# Designing a minibinder for single-stranded DNA-binding protein

The target is single-stranded DNA-binding protein.

Target sequence: MAGETQITLVGNLTADPELRFTPSGAAVASFTVASTPRTFNRQTQEWEDGEAMFLNCSVWRQAAENVAQSLTKGMRVIVQGRLRARSYDDRDGNRRTVFEVQVDEIGPSLRYATAQVTRTTNQGGGQQQAQGWGQPQGQPQQQGDPWANSGDTPPF

Starting binder sequence: SELERLYRRRKRFLRRILRQYGTDSSEAVLYRLRLYQELMRIGEAEGDTRAATRYNNAGVRLFRAQ

Predicted starting complex, target first:
Amino acid sequence: MAGETQITLVGNLTADPELRFTPSGAAVASFTVASTPRTFNRQTQEWEDGEAMFLNCSVWRQAAENVAQSLTKGMRVIVQGRLRARSYDDRDGNRRTVFEVQVDEIGPSLRYATAQVTRTTNQGGGQQQAQGWGQPQGQPQQQGDPWANSGDTPPF
Amino acid sequence: SELERLYRRRKRFLRRILRQYGTDSSEAVLYRLRLYQELMRIGEAEGDTRAATRYNNAGVRLFRAQ
């Protein structure tokens, strides 16, 4: 009986991820994704944006550190994870439940951007030229340009 | 009340989401869950503890059904 909810969401970070370490030294990164669903309006025959949904996400261990180093406010991401529930008591003592996504996989969306990926092969090594696969180059001067230069953006 | 107005505004969009993505899609589940949490929080802010509890429990039931 698989009661687990596995979900996939796509959206934009509302702020830079926040990296923390537990007392035992485990890394966790927290972030919020704004996801705006689109639906077809049959009266206008056009797709419409709905209201944004804000989803709190957390990711653990090495992926948390990678997220903190790689993703920043405004970036579009694809998240796959599982819903988790947390409870608290409100001001009047009533038990309340909030939900978050525990992330299994996350990556930048390439719909409007390009990316360079650096393999994390050694901790502490630091001196590798791994700013990209195979042919690393120093500064990613073009990180701000790819989605700005999308006049011929044929997602098809 | 504000709860009733919020629910009516969201209902049309929710029906579009359910039709387009299916009731078991991530989009449908997340939208419903978020809606229930919004209604819960507004119920709390209005001092309507019964409504807040009702919508809290609806969110929990949706979560458990996944």

All structures and binding effects described here are computed predictions, not experimental measurements.

## The face around target Arg96 and Phe99

What is the expected binding outcome of R19D with Q37M?

Probably diminished binding, so the starting design remains the template, the best design so far and the basis for the next variant. Binder Gln37, on helix 2, hydrogen-bonds to the backbone of target Thr97 and rests against Phe99. Methionine cannot replace that bond, which may outweigh any benefit of removing binder Arg19 from beside target Arg42. The variant has no reliable pose, however, and neither edit can be singled out.

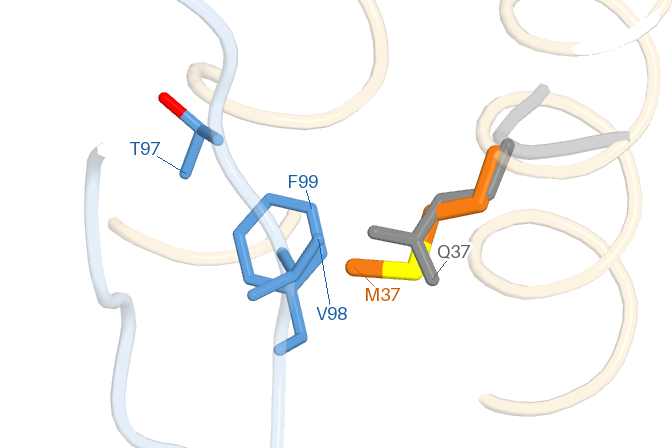
Q37M near target Thr97, Val98 and Phe99, with the variant laid onto the earlier pose, the old side chain gray, the new one orange and target residues blue. These views use one predicted model apiece and draw its polar contacts as dashes; the text counts only contacts that most of the models share.

Relative to the template, would T53W be expected to raise or lower binding?

Lower it, most likely, and by a lot. Binder Thr53, on helix 3, hydrogen-bonds to target Arg96. Tryptophan removes the hydroxyl and may be too bulky here, though there is no dependable pose to check this against.

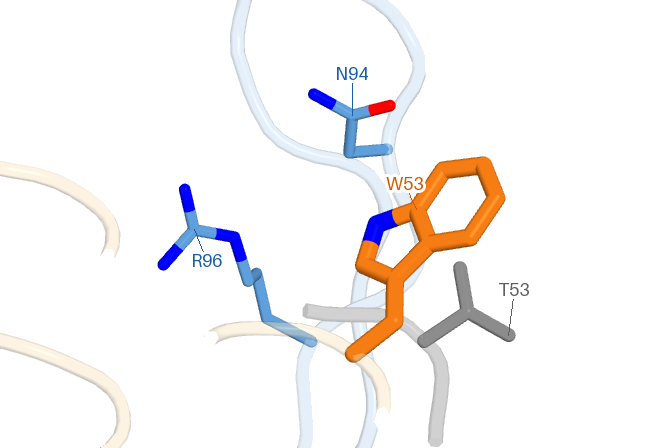
T53W beside target Asn94 and Arg96.

Is predicted binding worse or better with R34M?

Better, and this variant becomes the template. Binder Arg34, in the middle of helix 2, lies against target Phe54, whereas Met34 reaches Met53, Leu55 and Phe99. An uncharged side chain presumably suits this hydrophobic patch better.

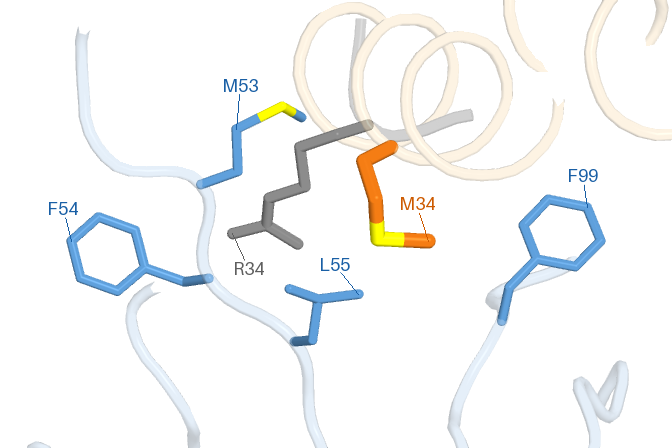
R34M among target Met53, Phe54, Leu55 and Phe99.

## The flanking helices and the central helix

How is binding expected to respond to R16L with F63S?

It probably weakens. On helix 1, binder Arg16 forms a salt bridge with target Glu48, while leucine only grazes Thr39. On helix 3, binder Phe63 covers target Ala2, Leu83, Arg84, Ala85 and Phe99, of which serine keeps only Phe99. The lost aromatic packing is a plausible cause, but the edits are not separated.

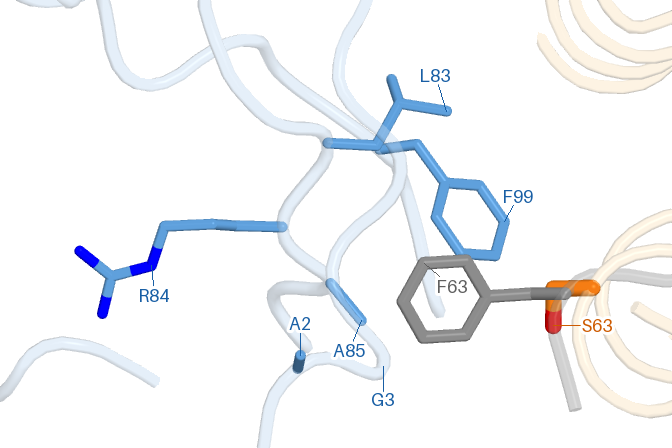
F63S near target Leu83, Arg84, Ala85 and Phe99.

Would R16I with M40F be expected to raise or lower binding?

Lower it, most likely. Binder Ile16 touches target Thr39 but cannot pair with Glu48. Binder Phe40 lies against target Arg96 as methionine does, yet the salt bridge from binder Glu44 to that arginine disappears. The rigid ring may disturb the pair, although either edit could contribute.

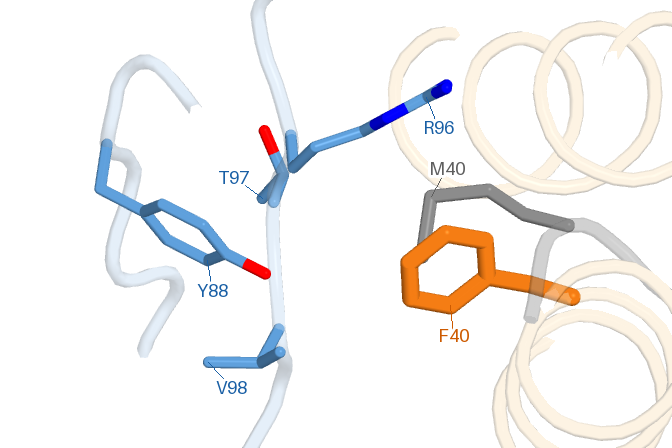
M40F near target Tyr88, Arg96, Thr97 and Val98.

Is modelled binding worse or better with L33G?

Far worse. Binder Leu33, on helix 2, sits against target Phe99, and the glycine variant cannot be placed with confidence. Glycine removes the hydrophobic side chain and tends to destabilize helices, and both effects could matter.

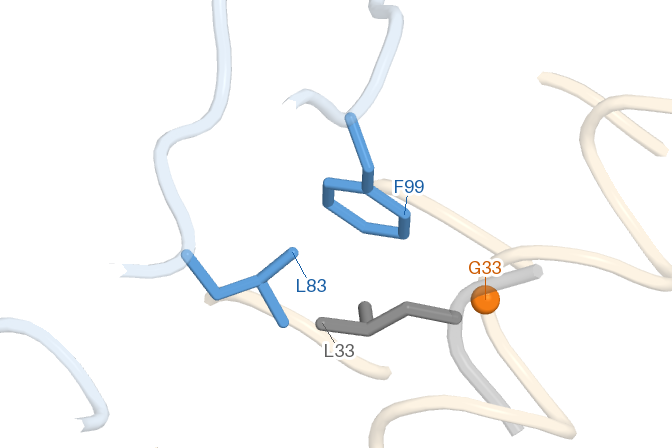
L33G beside target Leu83 and Phe99.

What is the expected binding outcome of M34L with E44D?

Probably improved binding, and both edits enter the template. Binder Leu34 keeps target Met53 and Leu55 but leaves Phe99. Binder Asp44 retains the salt bridge to target Arg96 and stays near the like-charged Asp90, while giving up packing against Arg96 and a hydrogen bond to Tyr88. These contacts do not explain the gain, though elsewhere binder Tyr31 picks up a hydrogen bond to target Ser35, and binder Gln37 settles against target Phe99.

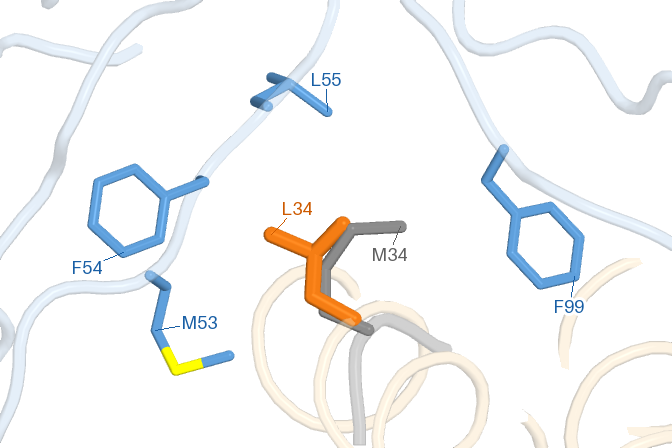
M34L among target Met53, Phe54, Leu55 and Phe99.

Relative to this template, would D44E with F63W be expected to raise or lower binding?

Lower it, most likely. Binder Glu44 still pairs with target Arg96, and binder Trp63 keeps all of phenylalanine's partners while adding target Gly3. The contacts offer no clear cause, but they show that touching more of the target need not help.

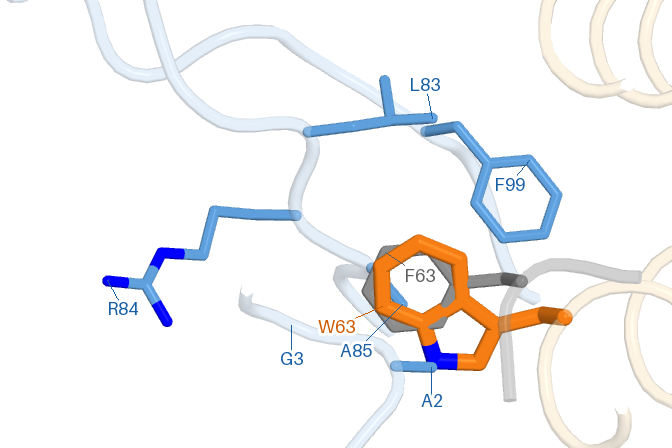
F63W near target Ala2, Gly3, Leu83, Arg84, Ala85 and Phe99.

## The patch around target Pro37 and Met53

Is predicted binding worse or better with F13Q and L33M?

Worse. Binder Phe13, on helix 1, spreads over target Pro37, Gly50, Glu51 and Met53, and glutamine trades this for a hydrogen bond to the Glu51 backbone. Binder Met33 meets target Leu83 and Phe99 just as leucine does. That makes the missing ring the likelier cause, without proving it.

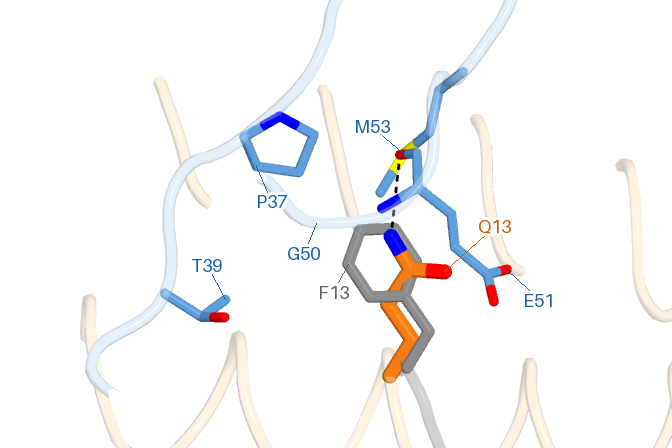
F13Q near target Pro37, Gly50, Glu51 and Met53.

What is Y31F expected to do to binding?

Probably very little, so the template keeps tyrosine. Binder Tyr31, on helix 2, hydrogen-bonds to target Ser35 and leans on Pro37 and Met53. Phenylalanine preserves only the packing, which suggests that the hydroxyl is dispensable.

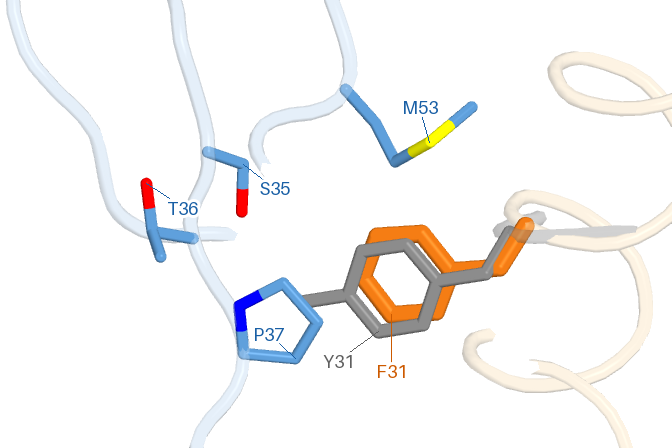
Y31F beside target Ser35, Pro37 and Met53.

## The target strand from Arg96 to Phe99

Would Q37R with M40Q be expected to raise or lower binding?

Lower it sharply, most likely. In the template, binder Gln37 lies along target Val98 and Phe99 and hydrogen-bonds to the Phe99 backbone, while binder Met40 rests on target Arg96. No trustworthy pose emerges for the variant. Arginine may fit poorly against the strand, and glutamine may pack less well than methionine.

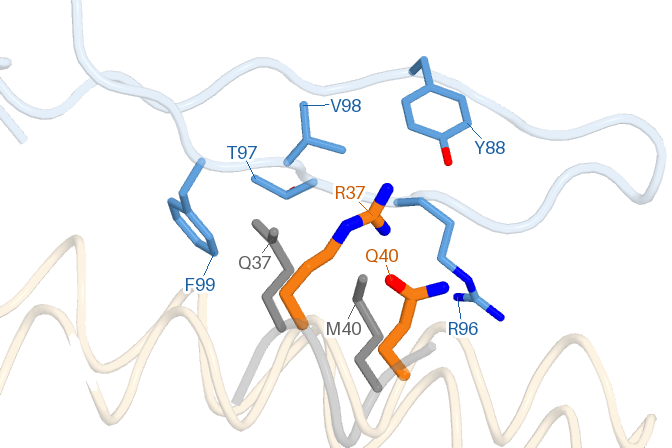
Q37R and M40Q near target Arg96, Thr97, Val98 and Phe99.

Is predicted binding worse or better with Q37L alone?

Far worse. Binder Leu37 touches target Thr97 and Phe99 but cannot hydrogen-bond to the strand's backbone. This isolated edit suggests that the glutamine amide matters, in keeping with the methionine and arginine variants.

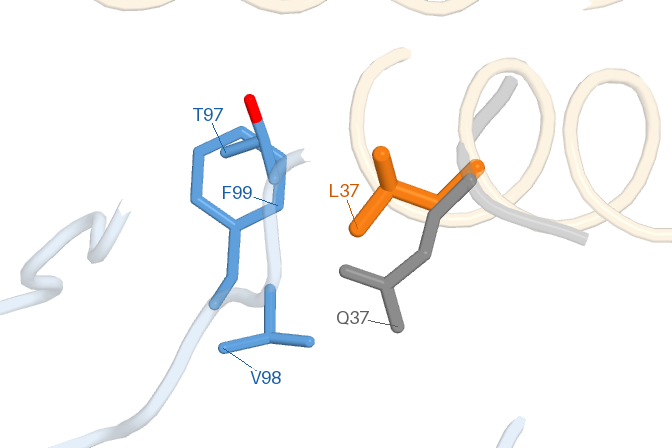
Q37L against target Thr97, Val98 and Phe99.

## Helix 1 and its neighbors

What is the expected binding outcome of R16H?

Probably unchanged binding, and the template stays. Binder His16 keeps contact with target Thr39 but loses the salt bridge to Glu48. That bridge therefore seems to add little, which shifts suspicion toward F63S and M40F in the earlier pairs.

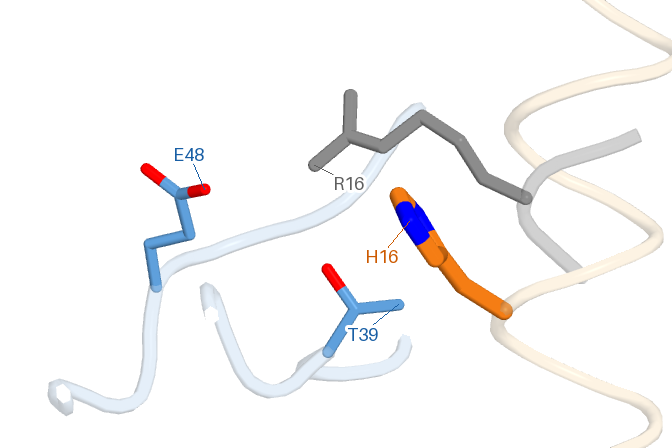
R16H beside target Thr39 and Glu48.

Would Q20E with L34M be expected to raise or lower binding?

Lower it, most likely. Binder Gln20 brushes target Thr39, Phe40 and Trp47, and glutamate adds a charge while losing Trp47. Binder Met34 keeps target Met53 and Leu55, but binder Gln37 no longer packs against target Phe99. The result fits a preference for leucine at position 34, though neither comparison with methionine isolates it.

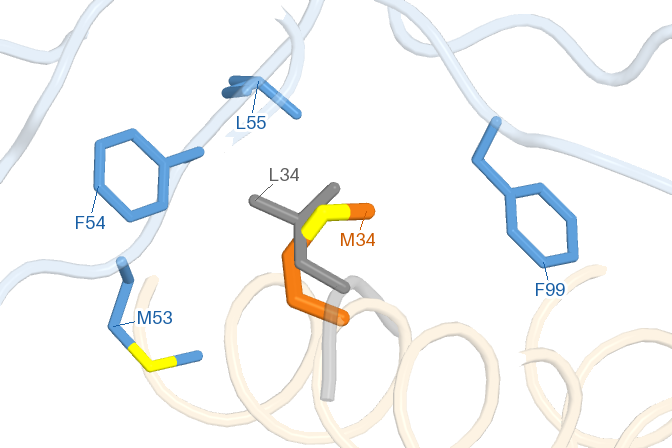
L34M near target Met53, Phe54, Leu55 and Phe99, with the old binder laid onto the new pose.

Is modelled binding worse or better with R9N?

Neither; it is about the same, and the edit is not kept. Binder Arg9 touches target Glu51 and forms a salt bridge with it, whereas asparagine makes no lasting contact. This charge pair also appears expendable.

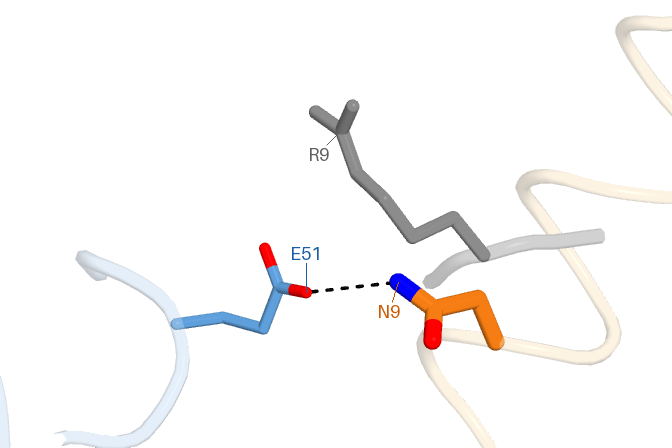
R9N near target Glu51.

## Along the length of helix 2

What is the expected binding outcome of S26Q with R41F?

Probably improved binding, and both edits are carried forward. Binder Ser26 has no consistent partner in the template, while the longer glutamine reaches target Ile7 and hydrogen-bonds to the Thr8 backbone. Binder Phe41 rests on target Val98, which arginine only skims. Either new contact could account for the gain.

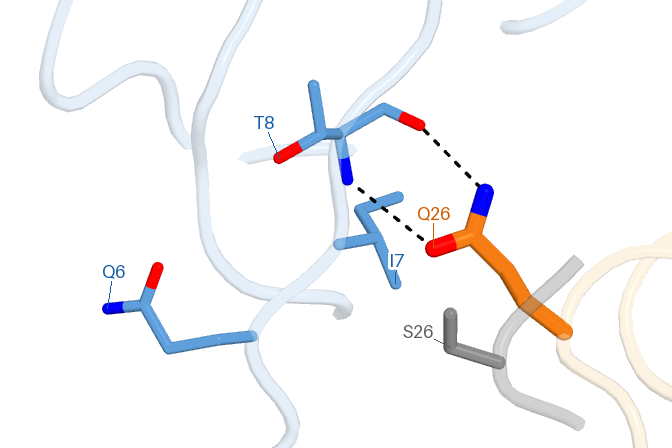
S26Q beside target Gln6, Ile7 and Thr8.

Relative to this template, would L35A be expected to raise or lower binding?

Raise it, most likely, and the edit joins the template. Binder Leu35 has no steady hold on the target, and alanine only just reaches Met53. Elsewhere, binder Phe13 and Ile17 gain packing against target Met53, and binder Arg10 bonds to the target Ala52 backbone, although some other contacts lapse. The smaller side chain may let helix 1 settle more favorably.

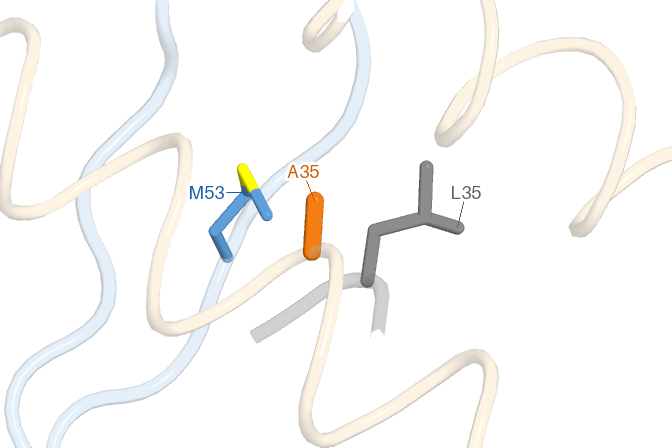
L35A near target Met53.

Is predicted binding worse or better with F41R and N56Q?

Neither; it is roughly unchanged, so the template stands. Binder Arg41 loosens the contact with target Val98. On helix 3, binder Gln56 still touches target Arg96 and hydrogen-bonds to Thr97, and also reaches Arg95. The edits may offset each other, or both may matter little.

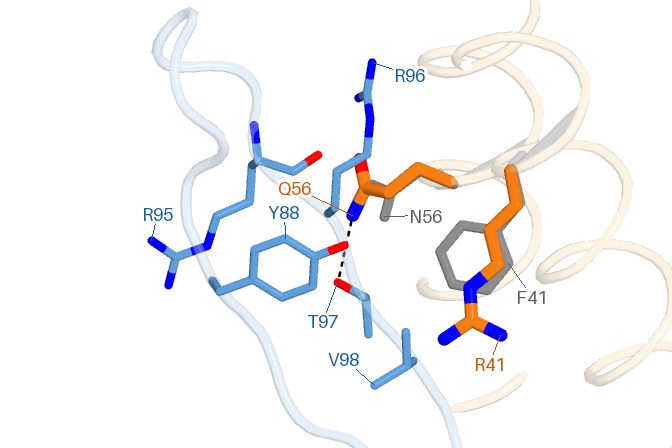
N56Q and F41R near target Arg95, Arg96, Thr97 and Val98.

## The whole interface

The best design overall is the L35A variant, which differs from the start by S26Q, R34L, L35A, R41F and E44D. It is predicted to bind far better than the start, with a confidently modelled interface.

Final binder sequence: SELERLYRRRKRFLRRILRQYGTDSQEAVLYRLLAYQELMFIGDAEGDTRAATRYNNAGVRLFRAQ

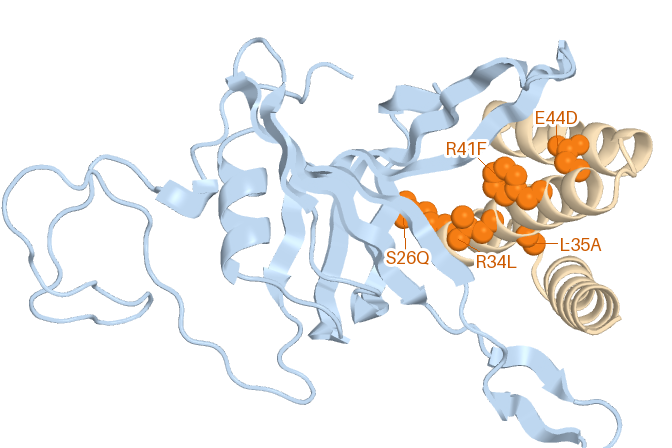
The final complex, with the target pale blue, the binder pale orange and side chains that differ from the start as orange spheres.

The predictions favor a hydrophobic center on binder helix 2, with Leu33 against target Phe99 and a nonpolar residue at position 34, probably best as leucine, against target Met53 and Leu55. Beside this they favor binder Gln37 bonding to the target backbone, and binder Met40, Asp44 and Thr53 around target Arg96. Phenylalanine appears to suit binder positions 13 and 63, either tyrosine or phenylalanine serves at 31, and alanine is preferred to leucine at 35. Binder Gln26 and Phe41 are supported only as a pair.

The salt bridges from binder Arg9 and Arg16 each look optional. The predictions argue most clearly against glycine at binder position 33, tryptophan at 53 and replacing the glutamine at 37.